# Substitutions in a minibinder against a helix-turn-helix domain-containing protein

Target, a helix-turn-helix domain-containing protein or one domain of it: MKQEHSERGKTEFLTGPQVAERYKISGMTLYRWLRDPKLAFPQPMVINRRKFFNETELTAWERDRAKGAA

Starting minibinder: SILQEMKDLLREVISKYSGPFLQDLKDFIEKIEDVEEEIREKRRELGPNAKLYEDSLILFESAHKEVYKLMPEEYKEEFRERMERFKRSQ

Backbone model:
Amino acid sequence: MKQEHSERGKTEFLTGPQVAERYKISGMTLYRWLRDPKLAFPQPMVINRRKFFNETELTAWERDRAKGAA
Amino acid sequence: SILQEMKDLLREVISKYSGPFLQDLKDFIEKIEDVEEEIREKRRELGPNAKLYEDSLILFESAHKEVYKLMPEEYKEEFRERMERFKRSQ
């Protein structure tokens, strides 16, 4: 598995199942996260009727939550 | 349709039971409706044989498994069977 992304400005997109796996949550939990305004979870974009999540936004969201935990 | 049958089953449980788990069932009905809309839109664009995207099916099955744990015992087998039939149709 290649995870190296040395190129600047490269944006990775994740599918819903990949996001669920990233956070180790179920599809129902992801569905609820997407609808919870208090959580402000990043919303997917729609490309050709498919939903994709911007990995940069996910990383930013993670960092924001980690600050609150400190 | 199989998805309509699944919603009818969930509505029957909602009508007969009480408790906080009913919100999980209502949420899943909304998820079913999202799946139905995705299929309808694909069929408009790609033809009558269009199916749910694989990513959507994976998330739908994951959600079904969580709701399955909450279903009253007498409804579990029918709820499971509807999902199996839906998966086979995709």

All structures, and all judgments of whether a substitution strengthened, weakened or preserved binding, came from computation rather than measurement.

## Proline in place of Asp34

The first candidate put proline in place of Asp34, a residue in the binder's second helix that only grazed target Tyr31. Against the starting design, it was predicted to lose heavily on binding. No reliable bound arrangement emerged, so the start remained the working design. Proline probably disturbed the helix, and losing the negative charge may also have mattered.

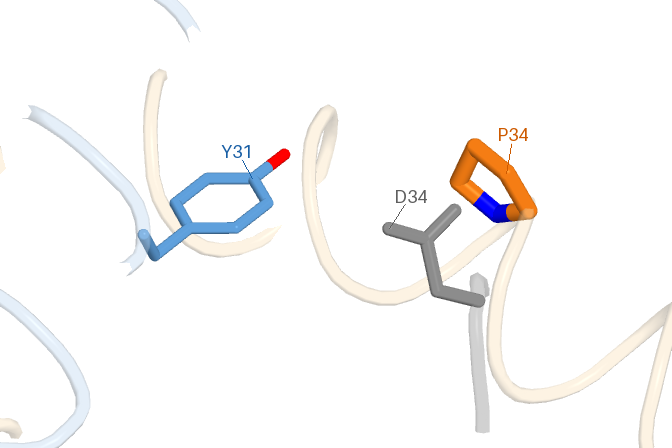
Proline (orange) in place of Asp34 (gray), laid onto the earlier design's pose, with target Tyr31 in blue. In every panel, a dashed line is a polar contact in that particular model; a bond that most other predictions lack is treated as absent in the text.

## Tryptophan in place of Asp27

Binder Asp27, in the second helix, formed salt bridges with target Arg32 and Arg35. With tryptophan in its place, predicted binding worsened, and the candidate was set aside. The complex could not be modelled with confidence, but a bulky neutral ring was presumably a poor replacement for a carboxylate facing arginines.

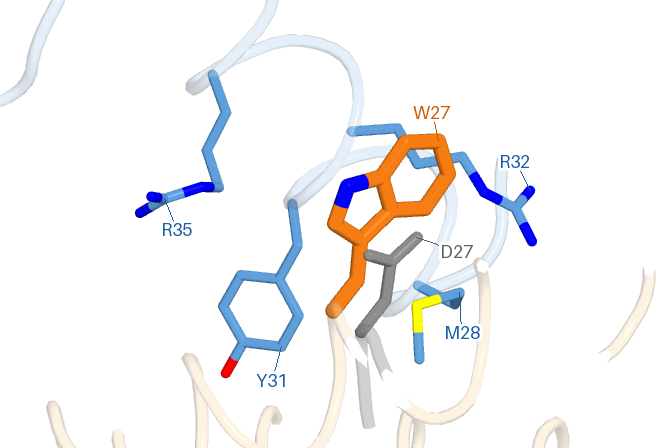
Tryptophan in place of Asp27, with target Met28, Tyr31, Arg32 and Arg35.

## Asparagine in place of Lys42

Asparagine went in place of Lys42, a second-helix residue with no lasting target contact. Computed affinity improved over the working design, and the substitution was carried forward.

Asn42 made no lasting contact either, and binder Glu45 lost its salt bridge to target Arg49, so the contacts did not explain the gain. One possibility is that removing a positive charge near Arg49 eased repulsion, which can act without direct contact.

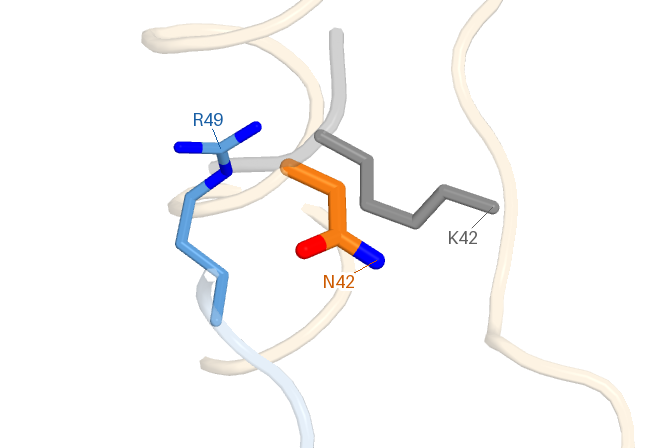
Asparagine in place of Lys42, with target Arg49.

## Leucine in place of Glu66

In the binder's third helix, Glu66 hydrogen-bonded to target Ser26 and rested against target Met28. The modelled affinity with leucine in its place trailed that of the working design by a wide margin, and Glu66 stayed. The candidate had no dependable docked position. Leucine's side chain cannot accept a hydrogen bond from serine, which may account for the loss.

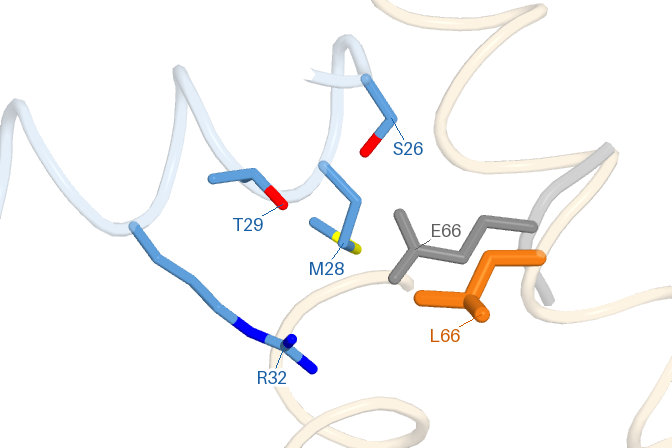
Leucine in place of Glu66, overlaid on the earlier pose, with target Ser26, Met28, Thr29 and Arg32.

## Histidine in place of Ala63

Ala63, also in the third helix, lay against target Met28. When histidine took its place, predicted binding went down sharply, and the alanine was kept. No trustworthy complex was obtained. Alanine's methyl group lets a helix approach its partner closely, and an imidazole ring probably needed more room than this spot offered.

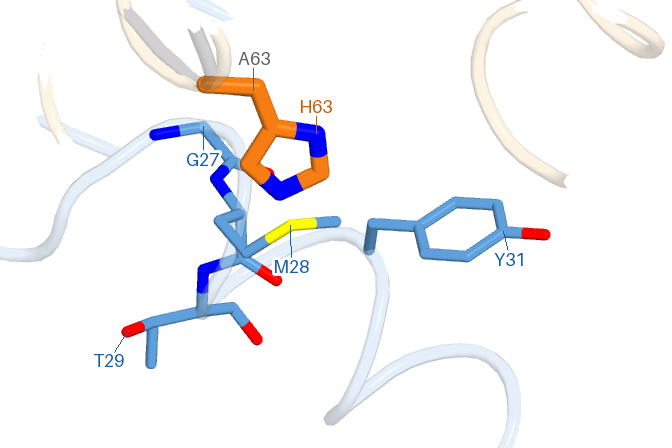
Histidine in place of Ala63, overlaid on the earlier pose, with target Gly27, Met28, Thr29 and Tyr31.

## Tryptophan in place of Asp24

This candidate carried tryptophan in place of Asp24, which formed a salt bridge from the second helix to target Arg32. Against the working design, it was expected to bind far more weakly and was dropped. Its placement on the target was uncertain. Tryptophan can stack against arginine, but here that apparently could not replace a pairing of opposite charges.

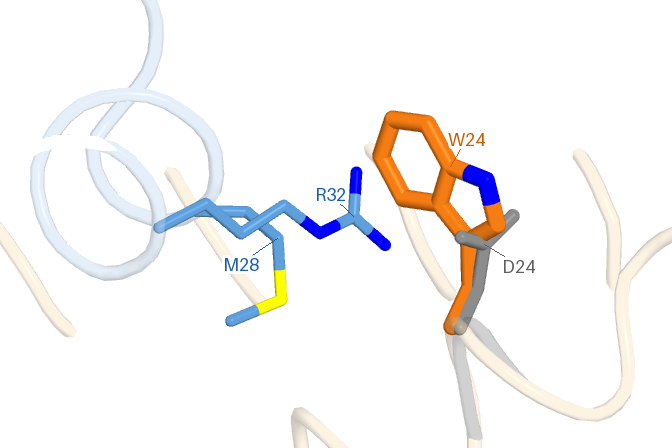
Tryptophan in place of Asp24, overlaid on the earlier pose, with target Met28 and Arg32.

## Isoleucine in place of Glu66

Isoleucine was tried in place of Glu66, the binder's partner for target Ser26 and Met28. The computed consequence was much worse binding, with no well-defined complex, so glutamate remained. Leucine and isoleucine differ in shape yet fared alike, suggesting that hydrophobic bulk near Met28 could not stand in for glutamate's polar, charged tip.

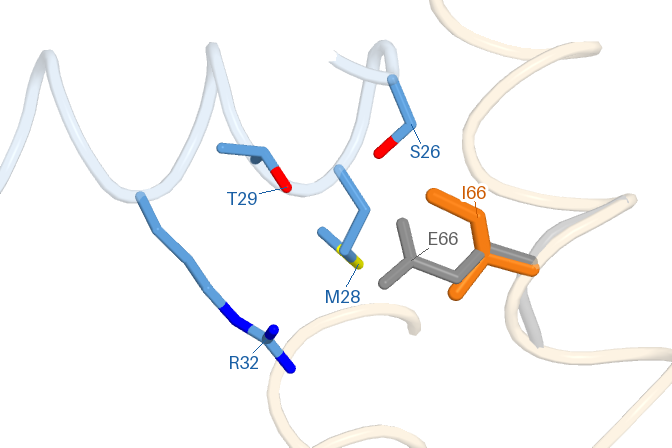
Isoleucine in place of Glu66, overlaid on the earlier pose, with target Ser26, Met28, Thr29 and Arg32.

## Methionine in place of Asp55

Asp55, early in the binder's third helix, sat against target Thr15 and Pro17. With methionine in its place, predicted affinity was greatly diminished versus the working design, which stood unchanged.

The candidate could not be positioned reliably. A longer side chain may have crowded the site. Charge may have counted too, since Asp55 had formed a salt bridge with target Arg50 in the starting design.

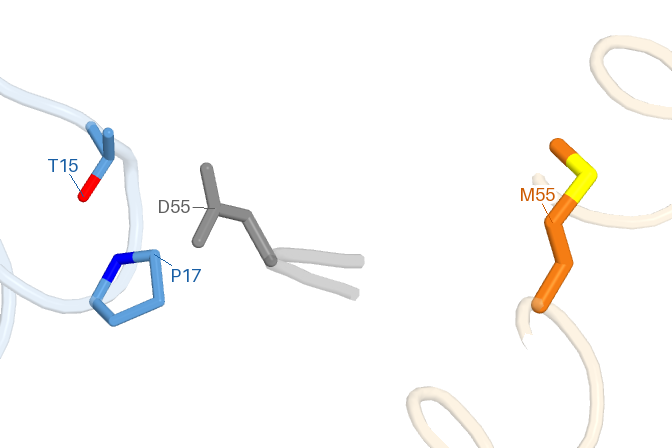
Methionine in place of Asp55, overlaid on the earlier pose, with target Thr15 and Pro17.

## Asparagine in place of Asp34

Asparagine in place of Asp34 swapped an acid for an amide where the binder brushed target Tyr31. The expected affinity fell far short of the working design's, no credible bound structure emerged, and aspartate was retained.

So light a contact did not explain so large a loss. Asparagine is nearly the same size as aspartate but, like proline, is neutral, which pointed to the negative charge as the important feature.

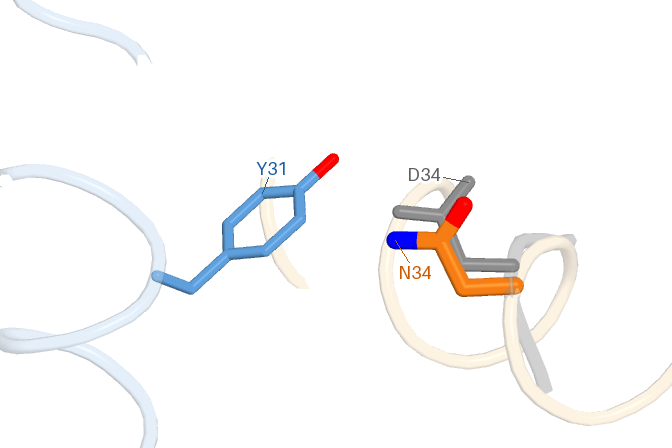
Asparagine in place of Asp34, overlaid on the earlier pose, with target Tyr31.

## Serine in place of Tyr53

Tyr53, in the loop between the binder's second and third helices, leaned on target Arg49 and Arg50. With serine in its place, predicted binding went up greatly, and this candidate became the working design.

Ser53 had no persistent target contact. Elsewhere, binder Glu45 regained its salt bridge with target Arg49, and binder Ala63 came against target Gly27. The large ring may have hindered the helices from settling onto the target, a reminder that a contact need not be favorable.

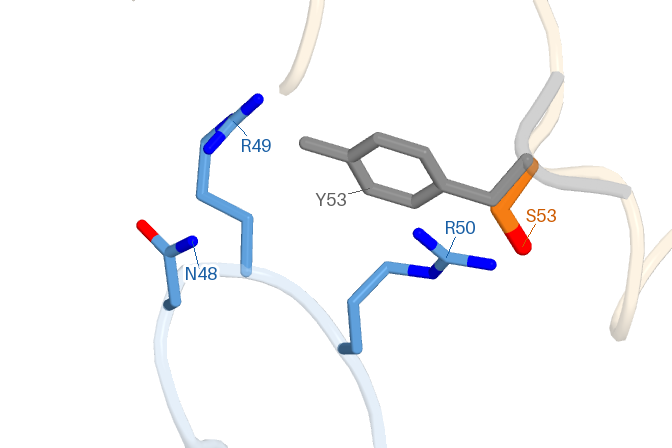
Serine in place of Tyr53, with target Asn48, Arg49 and Arg50.

## Valine in place of Ala63

Valine went in place of Ala63, which now touched target Gly27 and Met28. Against the working design, it lost by a large margin on modelled binding and was discarded.

Val63 touched the same residues. Binder Asp27 gained contact with target Met28, binder Asn42 met target Arg49, and binder Glu66 hydrogen-bonded to the backbone of target Gly27, but binder Phe28 lost its packing against target Met28. Taken with the histidine result, this suggested that even modest extra bulk at position 63 upset the fit.

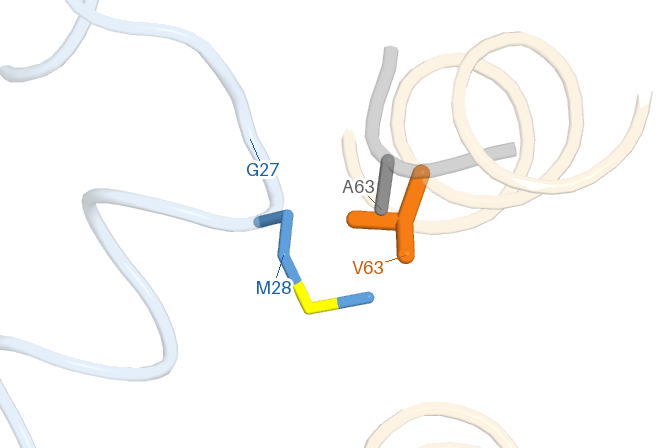
Valine in place of Ala63, with target Gly27 and Met28.

## Tyrosine in place of Lys31

The binder's Lys31, in the second helix, lay against the target's Tyr31. With tyrosine in place of that lysine, computed binding improved, and the substitution joined the working design.

The new ring contacted both Met28 and Tyr31 of the target. Binder Asp34 now packed against target Tyr31 and formed a salt bridge with target Arg35, and binder Leu59 reached target Gly27, although binder Glu45 lost its bridge to target Arg49. The ring probably covered this nonpolar patch better, while removing a positive charge near the target's arginines.

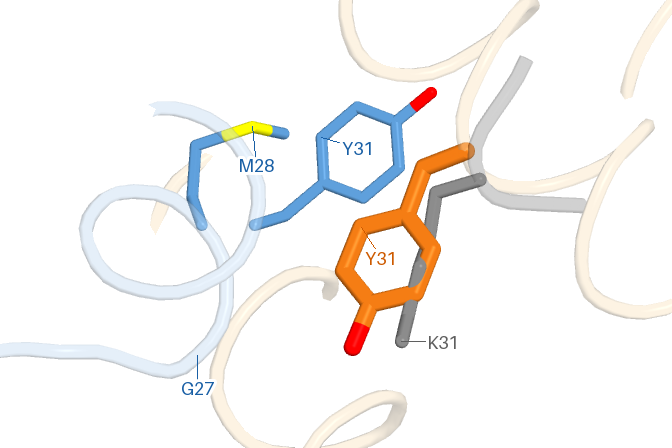
Tyrosine in place of binder Lys31, with target Gly27, Met28 and Tyr31.

## Lysine in place of Gln23

Lysine was put in place of Gln23, a second-helix residue with no consistent target contact. Predicted affinity stayed at about the level of the working design, which kept its glutamine. Lys23 only skimmed target Arg32, so the position was probably too peripheral for the added charge to matter.

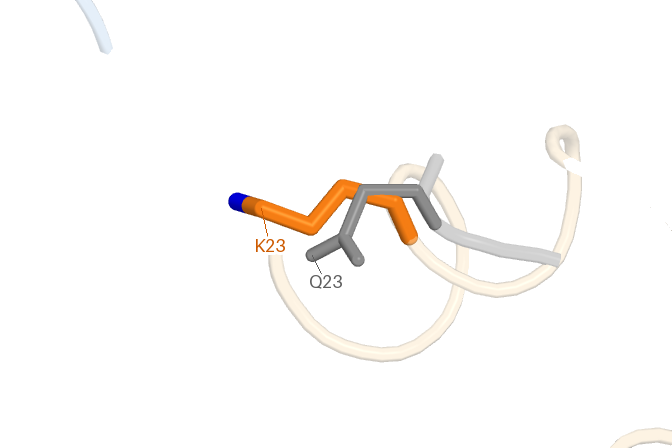
Lysine in place of Gln23, with no target residue close enough to draw.

## Leucine in place of Ile39

Ile39, in the binder's second helix, made no sustained contact with the target. The modelled affinity with leucine in its place roughly equalled that of the working design, and the substitution was not adopted. Leu39 also stayed clear of the target, though binder Asn42 gained a hydrogen bond to target Arg49. Exchanging similar hydrophobic residues away from the interface presumably altered little.

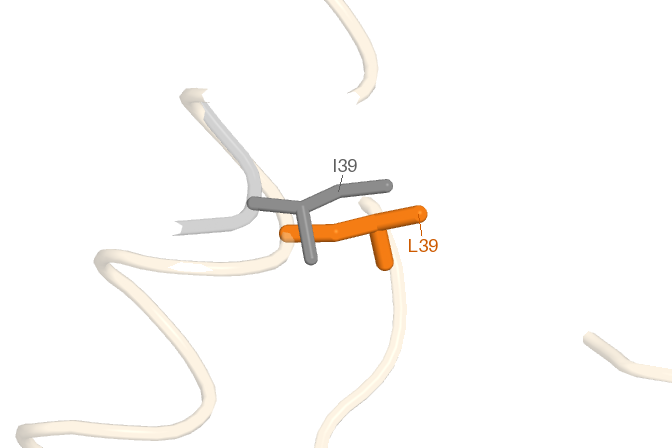
Leucine in place of Ile39, with no target residue near enough to show.

## Tyrosine in place of Phe28

The binder's Phe28 pressed against the target's Met28 from the second helix. When tyrosine took its place, expected binding stayed about level, and phenylalanine was kept. Tyr28 held the same contact, and binder Glu45 recovered its salt bridge with target Arg49. The shared aromatic ring seemed to do the work, with the hydroxyl merely tolerated.

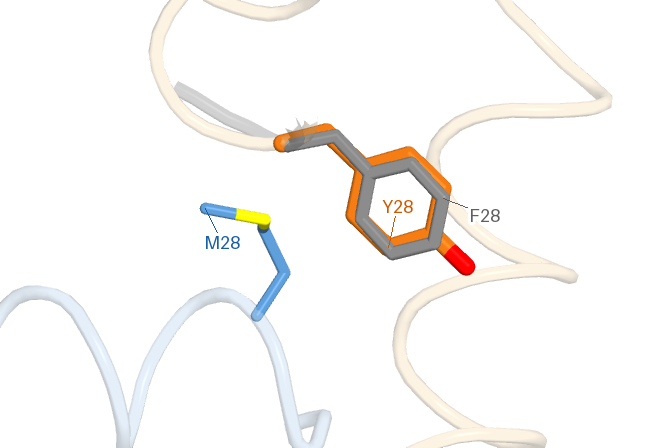
Tyrosine in place of binder Phe28, with target Met28.

## Tyrosine in place of Asn42

This candidate had tyrosine in place of Asn42, which in the working design lightly touched target Arg49. The two designs were predicted to tie, roughly, on binding, so asparagine stayed. Tyr42 lay against Arg49 and hydrogen-bonded to its backbone, while binder Glu45 lost its packing there. One contact may simply have been traded for another.

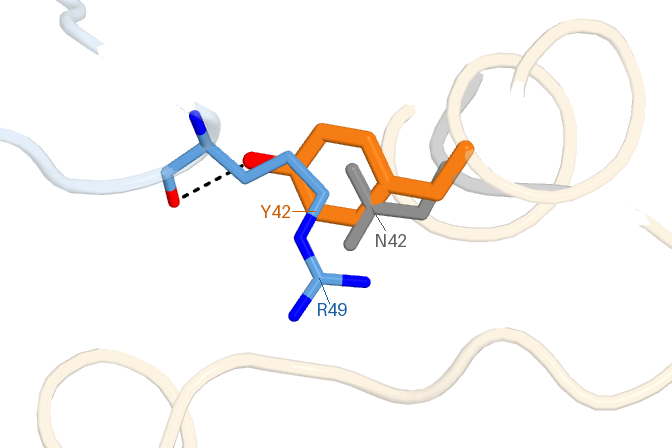
Tyrosine in place of Asn42, with target Arg49.

## Tryptophan in place of Glu30

Tryptophan went in place of Glu30, a second-helix residue by now in only glancing contact with target Tyr31. Computed binding held about steady, and the working design was unchanged. Trp30 hydrogen-bonded to target Tyr31 through its own backbone, which requires no particular side chain, so the indole ring apparently added little.

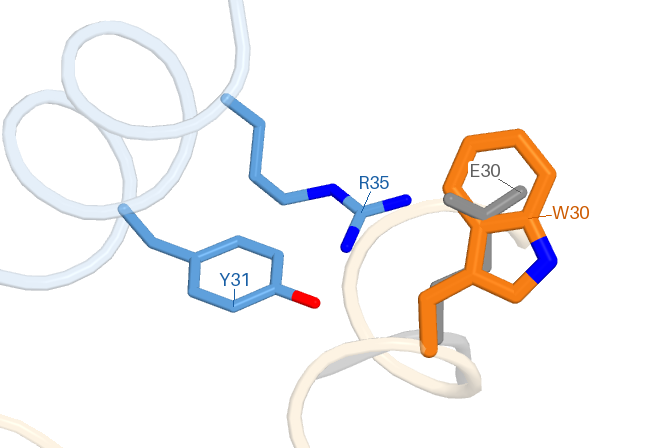
Tryptophan in place of Glu30, with target Tyr31 and Arg35.

## Glutamate in place of Asn42

Glutamate in place of Asn42 put a negative charge where the binder just reached target Arg49. Predicted affinity was essentially retained, and the substitution was not carried forward.

Glu42 formed a salt bridge with Arg49, but binder Asp55 lost its own with target Arg50, perhaps cancelling the benefit. Asparagine, tyrosine and glutamate all fared similarly here, supporting the inference that the earlier gain came from removing lysine.

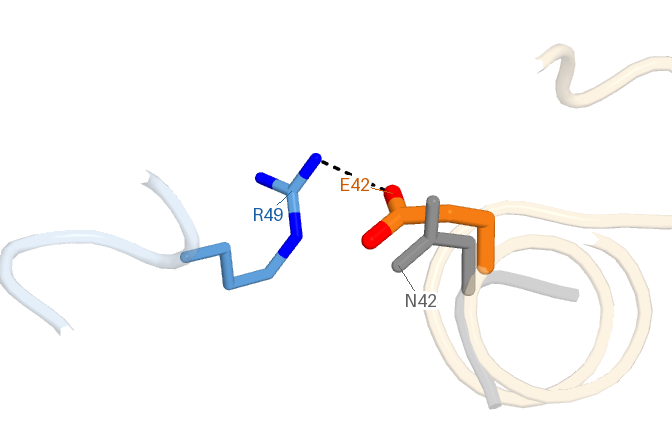
Glutamate in place of Asn42, with target Arg49.

## Tyrosine, asparagine and serine in place of Lys31, Asn42's predecessor Lys42, and Tyr53

The best design overall carried tyrosine in place of Lys31, asparagine in place of Lys42 and serine in place of Tyr53. It was predicted to bind far better than the start, and its interface was modelled with confidence.

Final sequence: SILQEMKDLLREVISKYSGPFLQDLKDFIEYIEDVEEEIRENRRELGPNAKLSEDSLILFESAHKEVYKLMPEEYKEEFRERMERFKRSQ

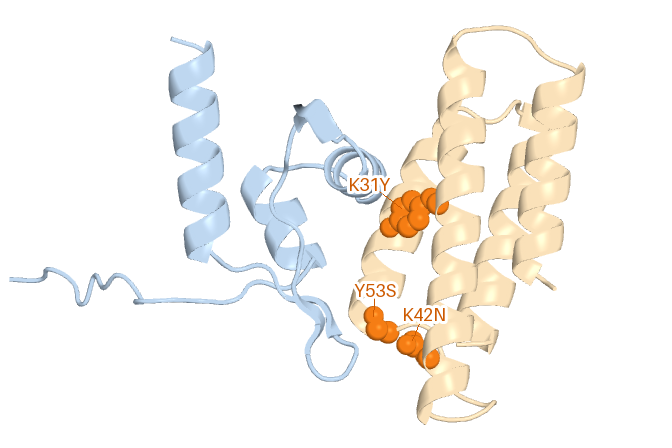
The whole final complex, with the target in pale blue, the binder in pale orange and the side chains that differ from the start as orange spheres.

## What the predictions favored against this target

On the binder's second helix, the predictions favored acidic side chains facing arginines: Asp24 and Asp27 for target Arg32, and Asp34 for target Arg35 and Tyr31. Aromatic rings at binder positions 28 and 31 suited target Met28, with the latter also covering target Tyr31.

On the third helix, they favored Asp55 beside target Thr15, Pro17 and Arg50, a small Ala63 against target Gly27 and Met28, and a polar Glu66 at target Ser26. Binder Ile58 and Leu59 covered target Pro17, and binder Ser62 hydrogen-bonded to the backbone of target Gly27, though these positions were never varied.

Near target Arg49 and Arg50, a small serine was preferred to tyrosine at binder position 53, and neutral or acidic residues served equally at position 42. The predictions argued against lysine at binder positions 31 and 42, against enlarging Ala63, and against giving up the carboxylates at positions 24, 27, 34, 55 and 66, even, at position 34, for a similarly sized amide.